# Fitting a minibinder to a flavodoxin-like domain

This site posed a mixed chemical problem: aromatic rings lay among arginines, lysines and loops with exposed backbone, so a binder had to cover greasy surface without stranding polar groups. The target was a flavodoxin-like domain-containing protein from Methanomassiliicoccales, and the binder had 63 residues.

Target sequence: MRILVMYDSFYGNTERIAKAISEGIREGGHEVDCRHQSVSGEQDFLGVHLWILGSPTRWGRPTFRFKTLVRNAVKDAGKDHDFVVFDTRFEEVHSGAADRLHRMLSKEGLRPLLPPQNFFVEGSELRSEQEEKALQLGRTIAALL

Starting binder: VSEVTVPADQVDDTADELARLGYAVRLVGDDDDAPEYVLKFVPADSGDAAELLASDSDQRAAP

Predicted starting complex, target first:
Amino acid sequence: MRILVMYDSFYGNTERIAKAISEGIREGGHEVDCRHQSVSGEQDFLGVHLWILGSPTRWGRPTFRFKTLVRNAVKDAGKDHDFVVFDTRFEEVHSGAADRLHRMLSKEGLRPLLPPQNFFVEGSELRSEQEEKALQLGRTIAALL
Amino acid sequence: VSEVTVPADQVDDTADELARLGYAVRLVGDDDDAPEYVLKFVPADSGDAAELLASDSDQRAAP
């Protein structure tokens, strides 16, 4: 199957998670297009079975530019897509980017494959084992396809 | 506490620039679809930074 992994990232933490998820899915024999939002547009959301979407959490939200890209993609590509959402966040955060993206996409009628996925930062970096957790998530997603 | 009102499509860049200049930044309000947003900010090393962010742990911006 063809899978899109689309993300925003400033400091590389969310990018590291996105790449680990992609690796796990590729191990399952699927094609993965893993893209940063800054080199992407709504057309990159077309012709794929699954959208995997991730952002750092800022003020309980995805980045505004990423939310705009995803919203436009729903308008252009239609609602016949499964999705998984993830974010990076401090552990103390109880509602973040993945929760808002999940709510937005579900409200538009898209089908979540899994609940929102969270990956934890500590200080300026991912906590230990978060990239391994992301790799395992990719393997889990591949098994569900 | 200083503040600036910016269009929704300028929030990310404005907040990033304020952070680079050494400010702690809070986004005001909970609306997902507003055309404009207010960013409140203070120097990150001031005693006011903790107070600006203290009302909601979700205001923390993950790196």

All structures and outcomes here were computed, and none was checked by experiment. Each step applied several swaps to the parent, meaning the best design so far. Residues belong to the binder unless marked as the target's.

## Step 1

Ala15Glu/Asp58Gln/Pro63Glu greatly reduced predicted binding. The variant could not be placed reliably, leaving only the old contacts as a guide. Ala15 had rested on target Trp59, and the terminal Pro63 against target Tyr11, Phe90, Val121 and Ser124. Both largely nonpolar spots may have suited glutamate poorly.

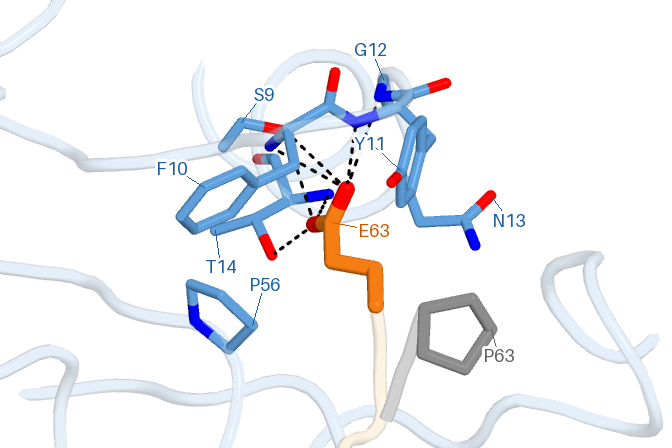
Pro63Glu near target Tyr11, Asn13 and Pro56, with the old side chain gray, the new one orange and target residues blue. Here and below, any dashes link polar atoms that lie close in one sampled model; the description keeps to bonds found in a majority of the models.

## Step 2

With Asp12Asn/Leu27Tyr/Asp58Ile, predicted binding was reduced. In the first helix, Asp12 had hydrogen-bonded to the backbone of target Phe64 and Arg65, whereas the neutral Asn12 lay against target Trp59. Ile58 lost the bonds to target Gly60 and His94, and Tyr27 no longer touched target Phe64.

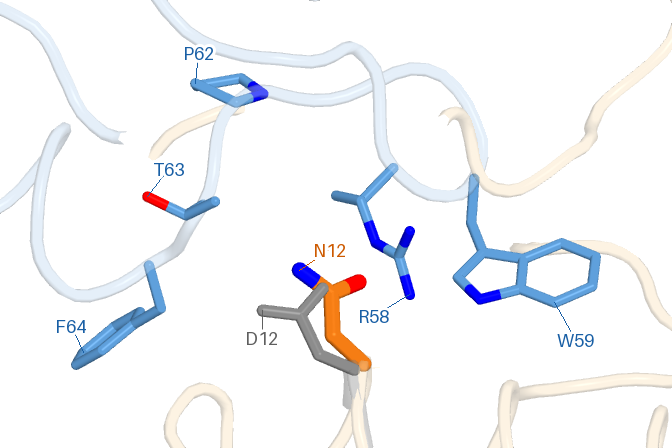
Asp12Asn near target Trp59, Thr63 and Phe64, with the old binder overlaid on the new pose.

## Step 3

Ala15Leu/Leu27Ile/Asp31Glu improved predicted binding and became the parent. All three positions kept their partners: target Trp59 for Leu15, target Trp59, Arg61 and Phe64 for Ile27 in the second strand, and target Arg61 for the Glu31 backbone. Leucine may have covered the tryptophan better than alanine. Elsewhere, Asp32 gained a salt bridge to target Arg103, and Tyr37 a hydrogen bond to target Lys67.

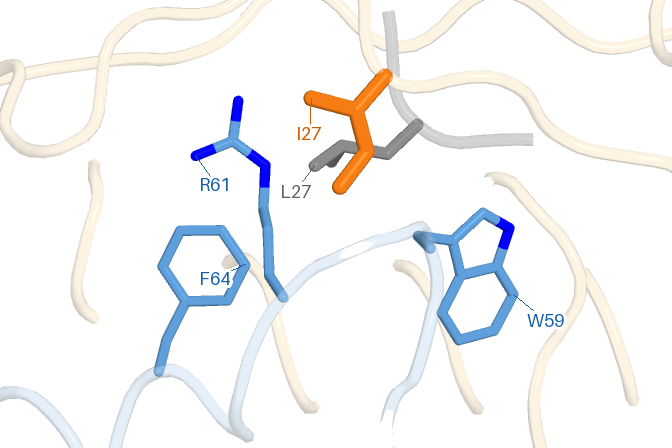
Leu27Ile beside target Trp59, Arg61 and Phe64.

## Step 4

Asp12Ser/Leu15Met/Asp16Ser/Gln59Lys sharply reduced predicted binding. Ser12, perhaps too short, did not reproduce aspartate's bonds to the target backbone. Met15 left target Trp59, and Ser16 gave up a salt bridge to target Arg58, so the helix lost polar and nonpolar contacts together.

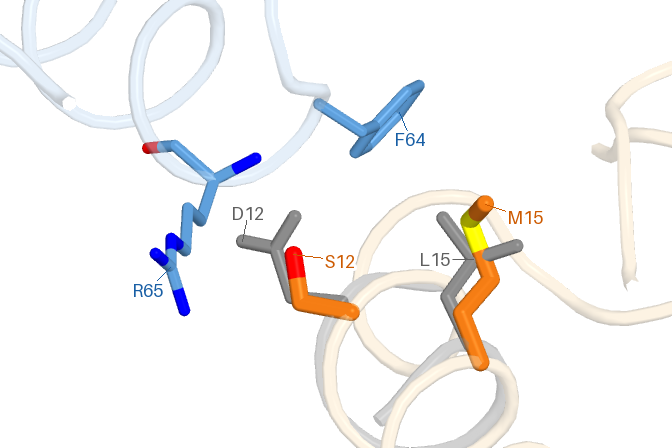
Asp12Ser/Leu15Met near target Phe64 and Arg65, with the old binder overlaid on the new pose.

## Step 5

After Asp16Tyr/Glu31Gln/Gln59Lys/Arg60Ile, predicted binding was much reduced. In the binder's tail, Arg60 had lain against target Phe90 while pairing with target Glu92. Isoleucine had no charge to offer and only grazed the ring. Tyr16 also lost the salt bridge to target Arg58.

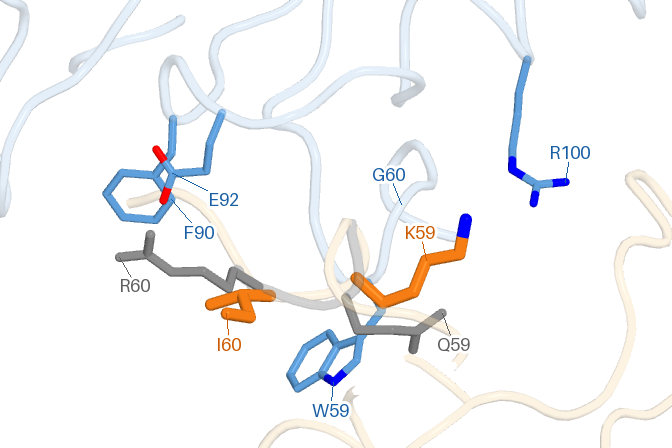
Arg60Ile/Gln59Lys with target Trp59, Gly60, Phe90 and Glu92.

## Step 6

Ala19Val/Ala61Pro gave improved predicted binding, and both swaps were carried forward. Val19 reached from the helix to target Trp59, where alanine had made no lasting contact. Pro61 stayed against target Arg58 and Trp59. Extra ring coverage or a stiffer tail could have outweighed the loss of a backbone bond between Arg60 and target Trp59.

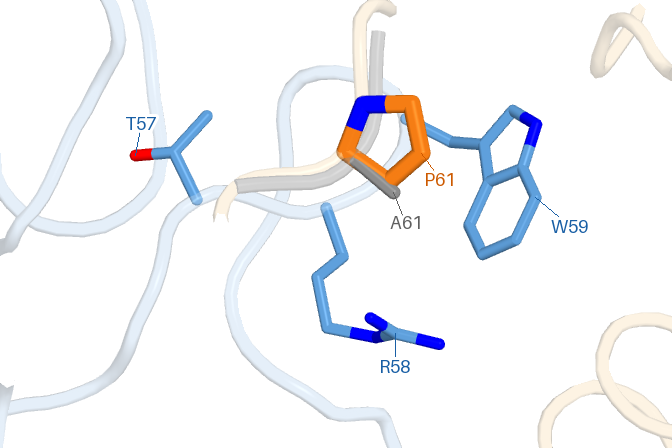
Ala61Pro beside target Thr57, Arg58 and Trp59.

## Step 7

Leu15Arg/Tyr37Val/Arg60Ile reduced predicted binding severely, and no dependable arrangement of the complex emerged. Possible causes included a charge where leucine had covered target Trp59, removal of the tyrosine ring from target Phe64, and loss of the arginine paired with target Glu92.

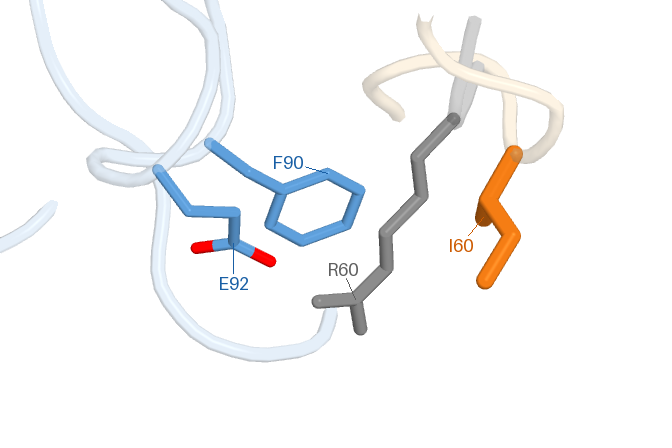
Arg60Ile with target Phe90 and Glu92.

## Step 8

For Tyr37Trp/Asp58Glu/Ala62Ser, predicted binding was greatly reduced. Trp37 still met target Phe64 but lacked tyrosine's hydrogen bond to target Lys67. The longer Glu58 lost the bonds to the backbone of target His94 and Ser95. Ser62 added contacts with target Thr57 and Phe90, apparently without compensating.

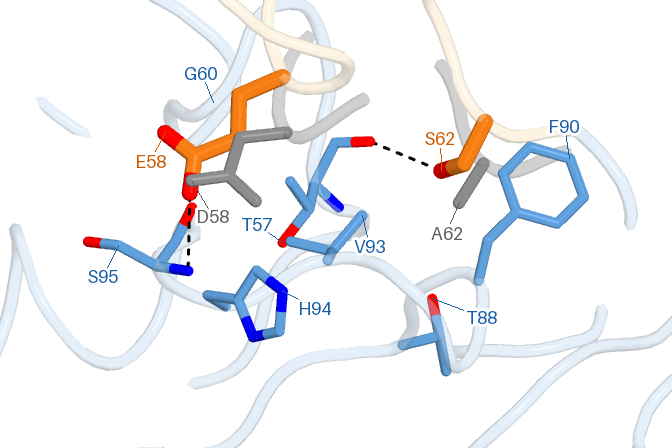
Asp58Glu/Ala62Ser among target Thr57, Phe90, His94 and Ser95.

## Step 9

Asp12Glu/Leu15Ala/Asp30Glu/Arg60Thr left predicted binding much reduced. Glu12 gained a salt bridge to target Arg58 but lost the bond to target Arg65, while Glu30 still paired with target Arg100. Ala15 offered target Trp59 less surface, Val19 lost touch with that ring, and Thr60 dropped the salt bridge to target Glu92.

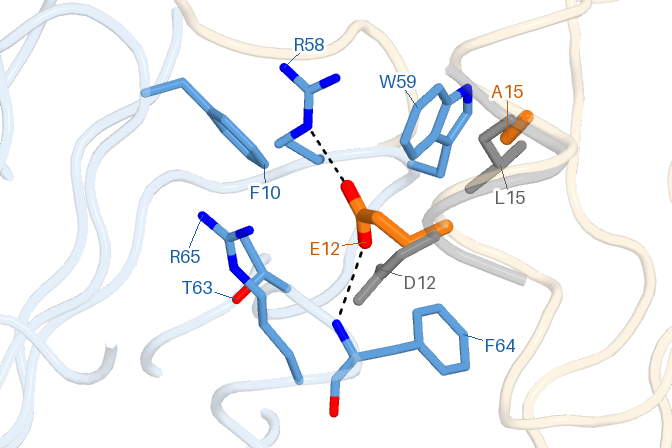
Asp12Glu/Leu15Ala near target Arg58, Trp59, Phe64 and Arg65.

## Step 10

Val11Tyr/Tyr37His/Asp58Thr/Pro63Arg brought a large reduction in predicted binding. Arg63 kept its backbone bond to target Asn13 but lost proline's contacts with target Phe90 and Val121. The binder's new Tyr11 touched target Arg61 and Phe64, while His37 and Ile27 came off that phenylalanine, possibly through crowding.

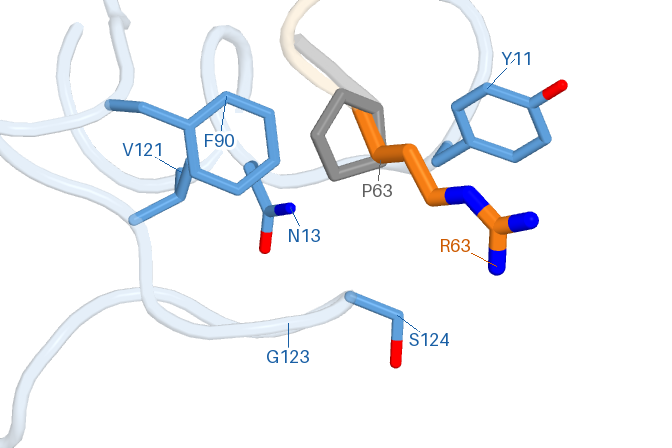
Pro63Arg with target Tyr11, Asn13, Phe90 and Val121.

## Step 11

With Asp12Ser/Glu31Arg/Pro63His, predicted binding was strongly reduced. Ser12 again missed the target backbone, and His63, like arginine, failed to meet target Phe90 and Val121. Arg31 kept its backbone bond to target Arg61, though its positive charge may have been unwelcome on this basic surface.

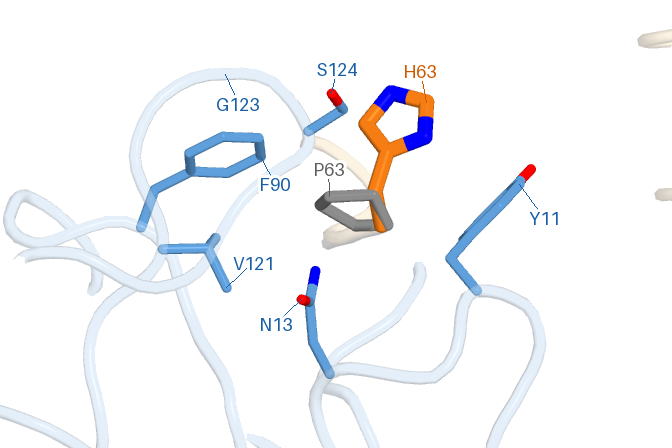
Pro63His with target Tyr11, Asn13, Phe90 and Val121.

## Step 12

Asp16Ala/Gly47Pro/Ser55Gly/Asp58Pro improved predicted binding, making this the new parent. Asp16 had by then only brushed target Arg58, and positions 47 and 55 had no stable target contact before or after. Pro58 traded aspartate's hydrogen bonds to target Gly60, His94 and Ser95 for contact with target Glu92. The contacts did not explain the gain, although proline may have helped shape the tail.

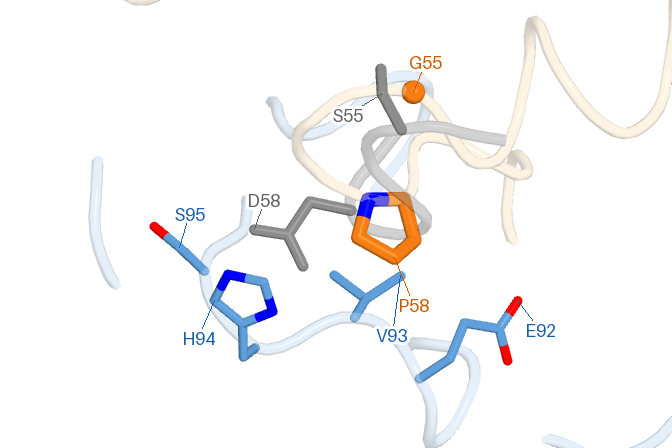
Asp58Pro/Ser55Gly with target Glu92, Val93, His94 and Ser95.

## Step 13

Leu15Met/Arg26Leu/Gln59Met/Ala62Val greatly reduced predicted binding. Val62 touched more of the target than alanine had, including target Pro56, Phe90 and Val121. However, target Trp59 lost its hydrogen bonds to binder positions 25 and 59 and its contact with Ile27, although Met15 stayed against it. That loosening may have cost more than the added packing returned.

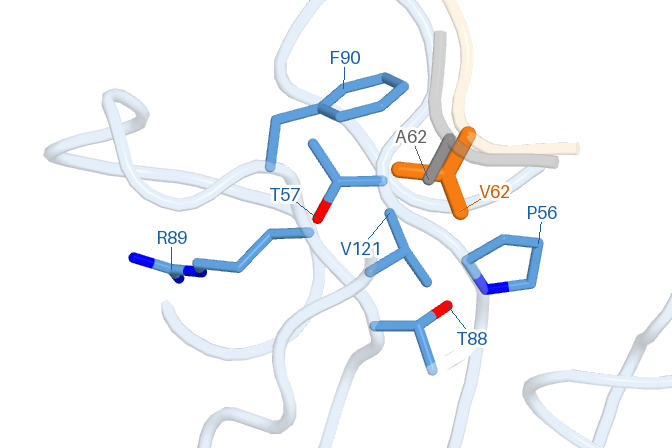
Ala62Val among target Pro56, Thr57, Phe90 and Val121.

## Step 14

After Ser57Asn/Pro58Asp/Gln59Asp/Arg60Thr, predicted binding was sharply reduced. Asp58 touched target Val93, but Asp59 and Thr60 held no steady contact, and Ala62 lost its backbone bonds to target Thr57 and Arg58. A more acidic tail may have been repelled by target Glu92.

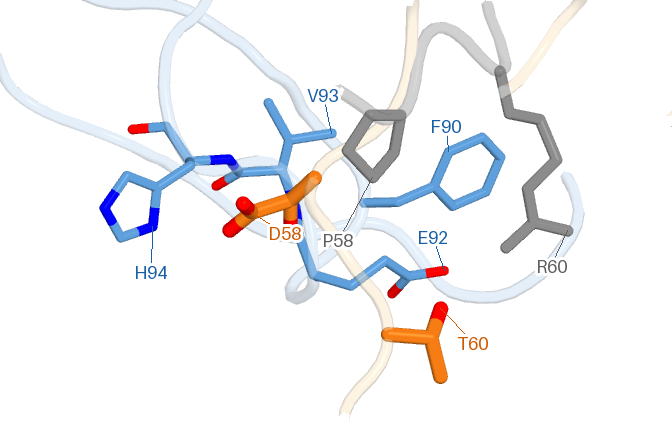
Pro58Asp/Arg60Thr near target Phe90, Glu92 and Val93.

## Step 15

Gln59Tyr/Arg60Trp/Ala62Trp reduced predicted binding by a wide margin. Tyr59 lay against target Trp59 and Trp62 against target Tyr11, but both positions lost their backbone hydrogen bonds. Trp60 could not replace the salt bridge to target Glu92. The rings were probably too bulky for the tail's close fit.

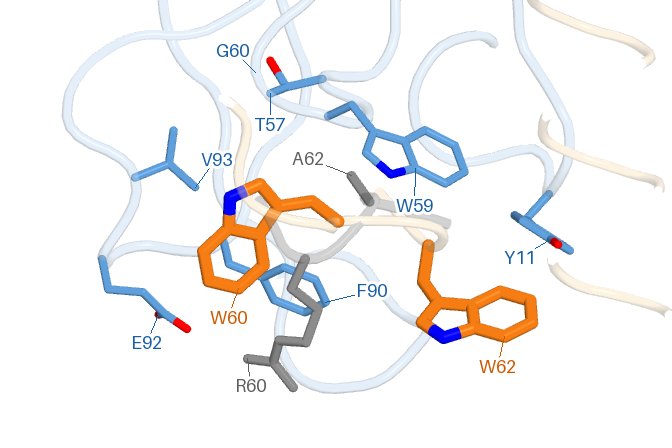
Ala62Trp/Arg60Trp with target Tyr11, Thr57, Phe90 and Glu92.

## Step 16

For Ile27Leu/Arg60Thr, predicted binding was much reduced. Leu27 kept all of isoleucine's partners. Thr60 still touched target Phe90 but lost the pairing with target Glu92, and neighbouring Gln59 lost its backbone bond to target Trp59. Removing arginine seemed the likelier cause, though the swaps were not separated.

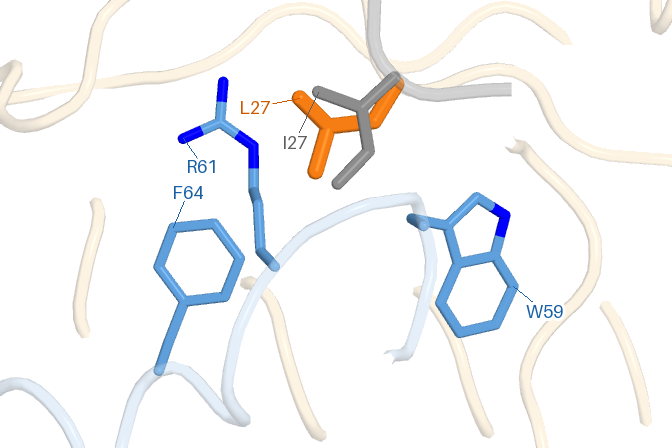
Ile27Leu beside target Trp59, Arg61 and Phe64.

## Step 17

Val25Leu/Tyr37Lys strongly reduced predicted binding. Leu25 kept its backbone bond to target Trp59 and added packing there. In the third strand, Tyr37 had rested on target Arg61 and Phe64, whereas lysine put a like charge beside that arginine. Repulsion may have shifted the binder, since Asp12 also lost its bonds to the target backbone.

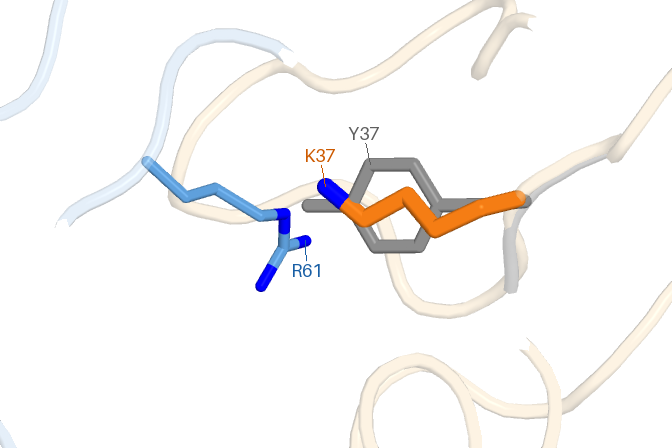
Tyr37Lys near target Arg61, with the old binder overlaid on the new pose.

## The resulting design

The best design came from step 12 and carried Ala15Leu/Asp16Ala/Ala19Val/Leu27Ile/Asp31Glu/Gly47Pro/Ser55Gly/Asp58Pro/Ala61Pro. Its predicted binding was greatly improved over the start, and its interface was modelled with confidence.

Final binder: VSEVTVPADQVDDTLAELVRLGYAVRIVGDEDDAPEYVLKFVPADSPDAAELLAGDSPQRPAP

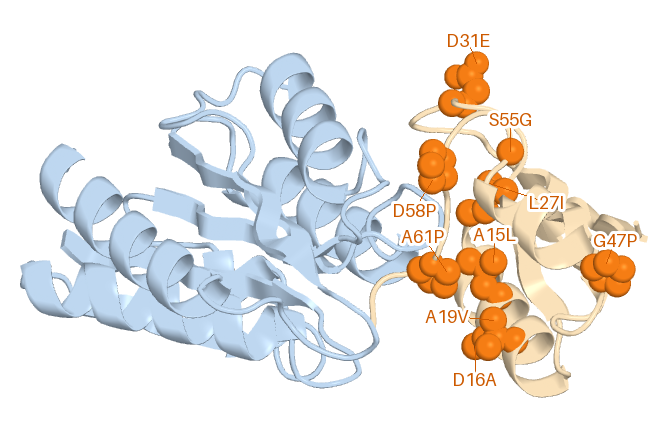
The final complex, with the target pale blue, the binder pale orange and side chains that differ from the start as orange spheres.

## What this target wanted

Because swaps always came in groups, preferences at single positions remained inferences. The predictions favored nonpolar cover for two target rings: Leu15, Val19 and Ile27 on target Trp59, and Val11, Ile27 and Tyr37 on target Phe64. They also favored Asp12 bonding to the backbone of target Phe64 and Arg65. An acidic loop at positions 30 to 33 complemented target Lys67, Arg71, Arg100 and Arg103.

In the tail, the favored design hydrogen-bonded through the backbone of Gln59, a small Ala62 and Pro63, with further prolines at 58 and 61. Arg60 served both target Phe90 and Glu92, and the compact Pro63 ring sat among target Tyr11, Phe90 and Val121.

The predictions disfavored variants that replaced Asp12, Tyr37, Arg60 or Pro63, put charge on the nonpolar contacts, or loaded the tail with bulky side chains at the expense of its backbone hydrogen bonds.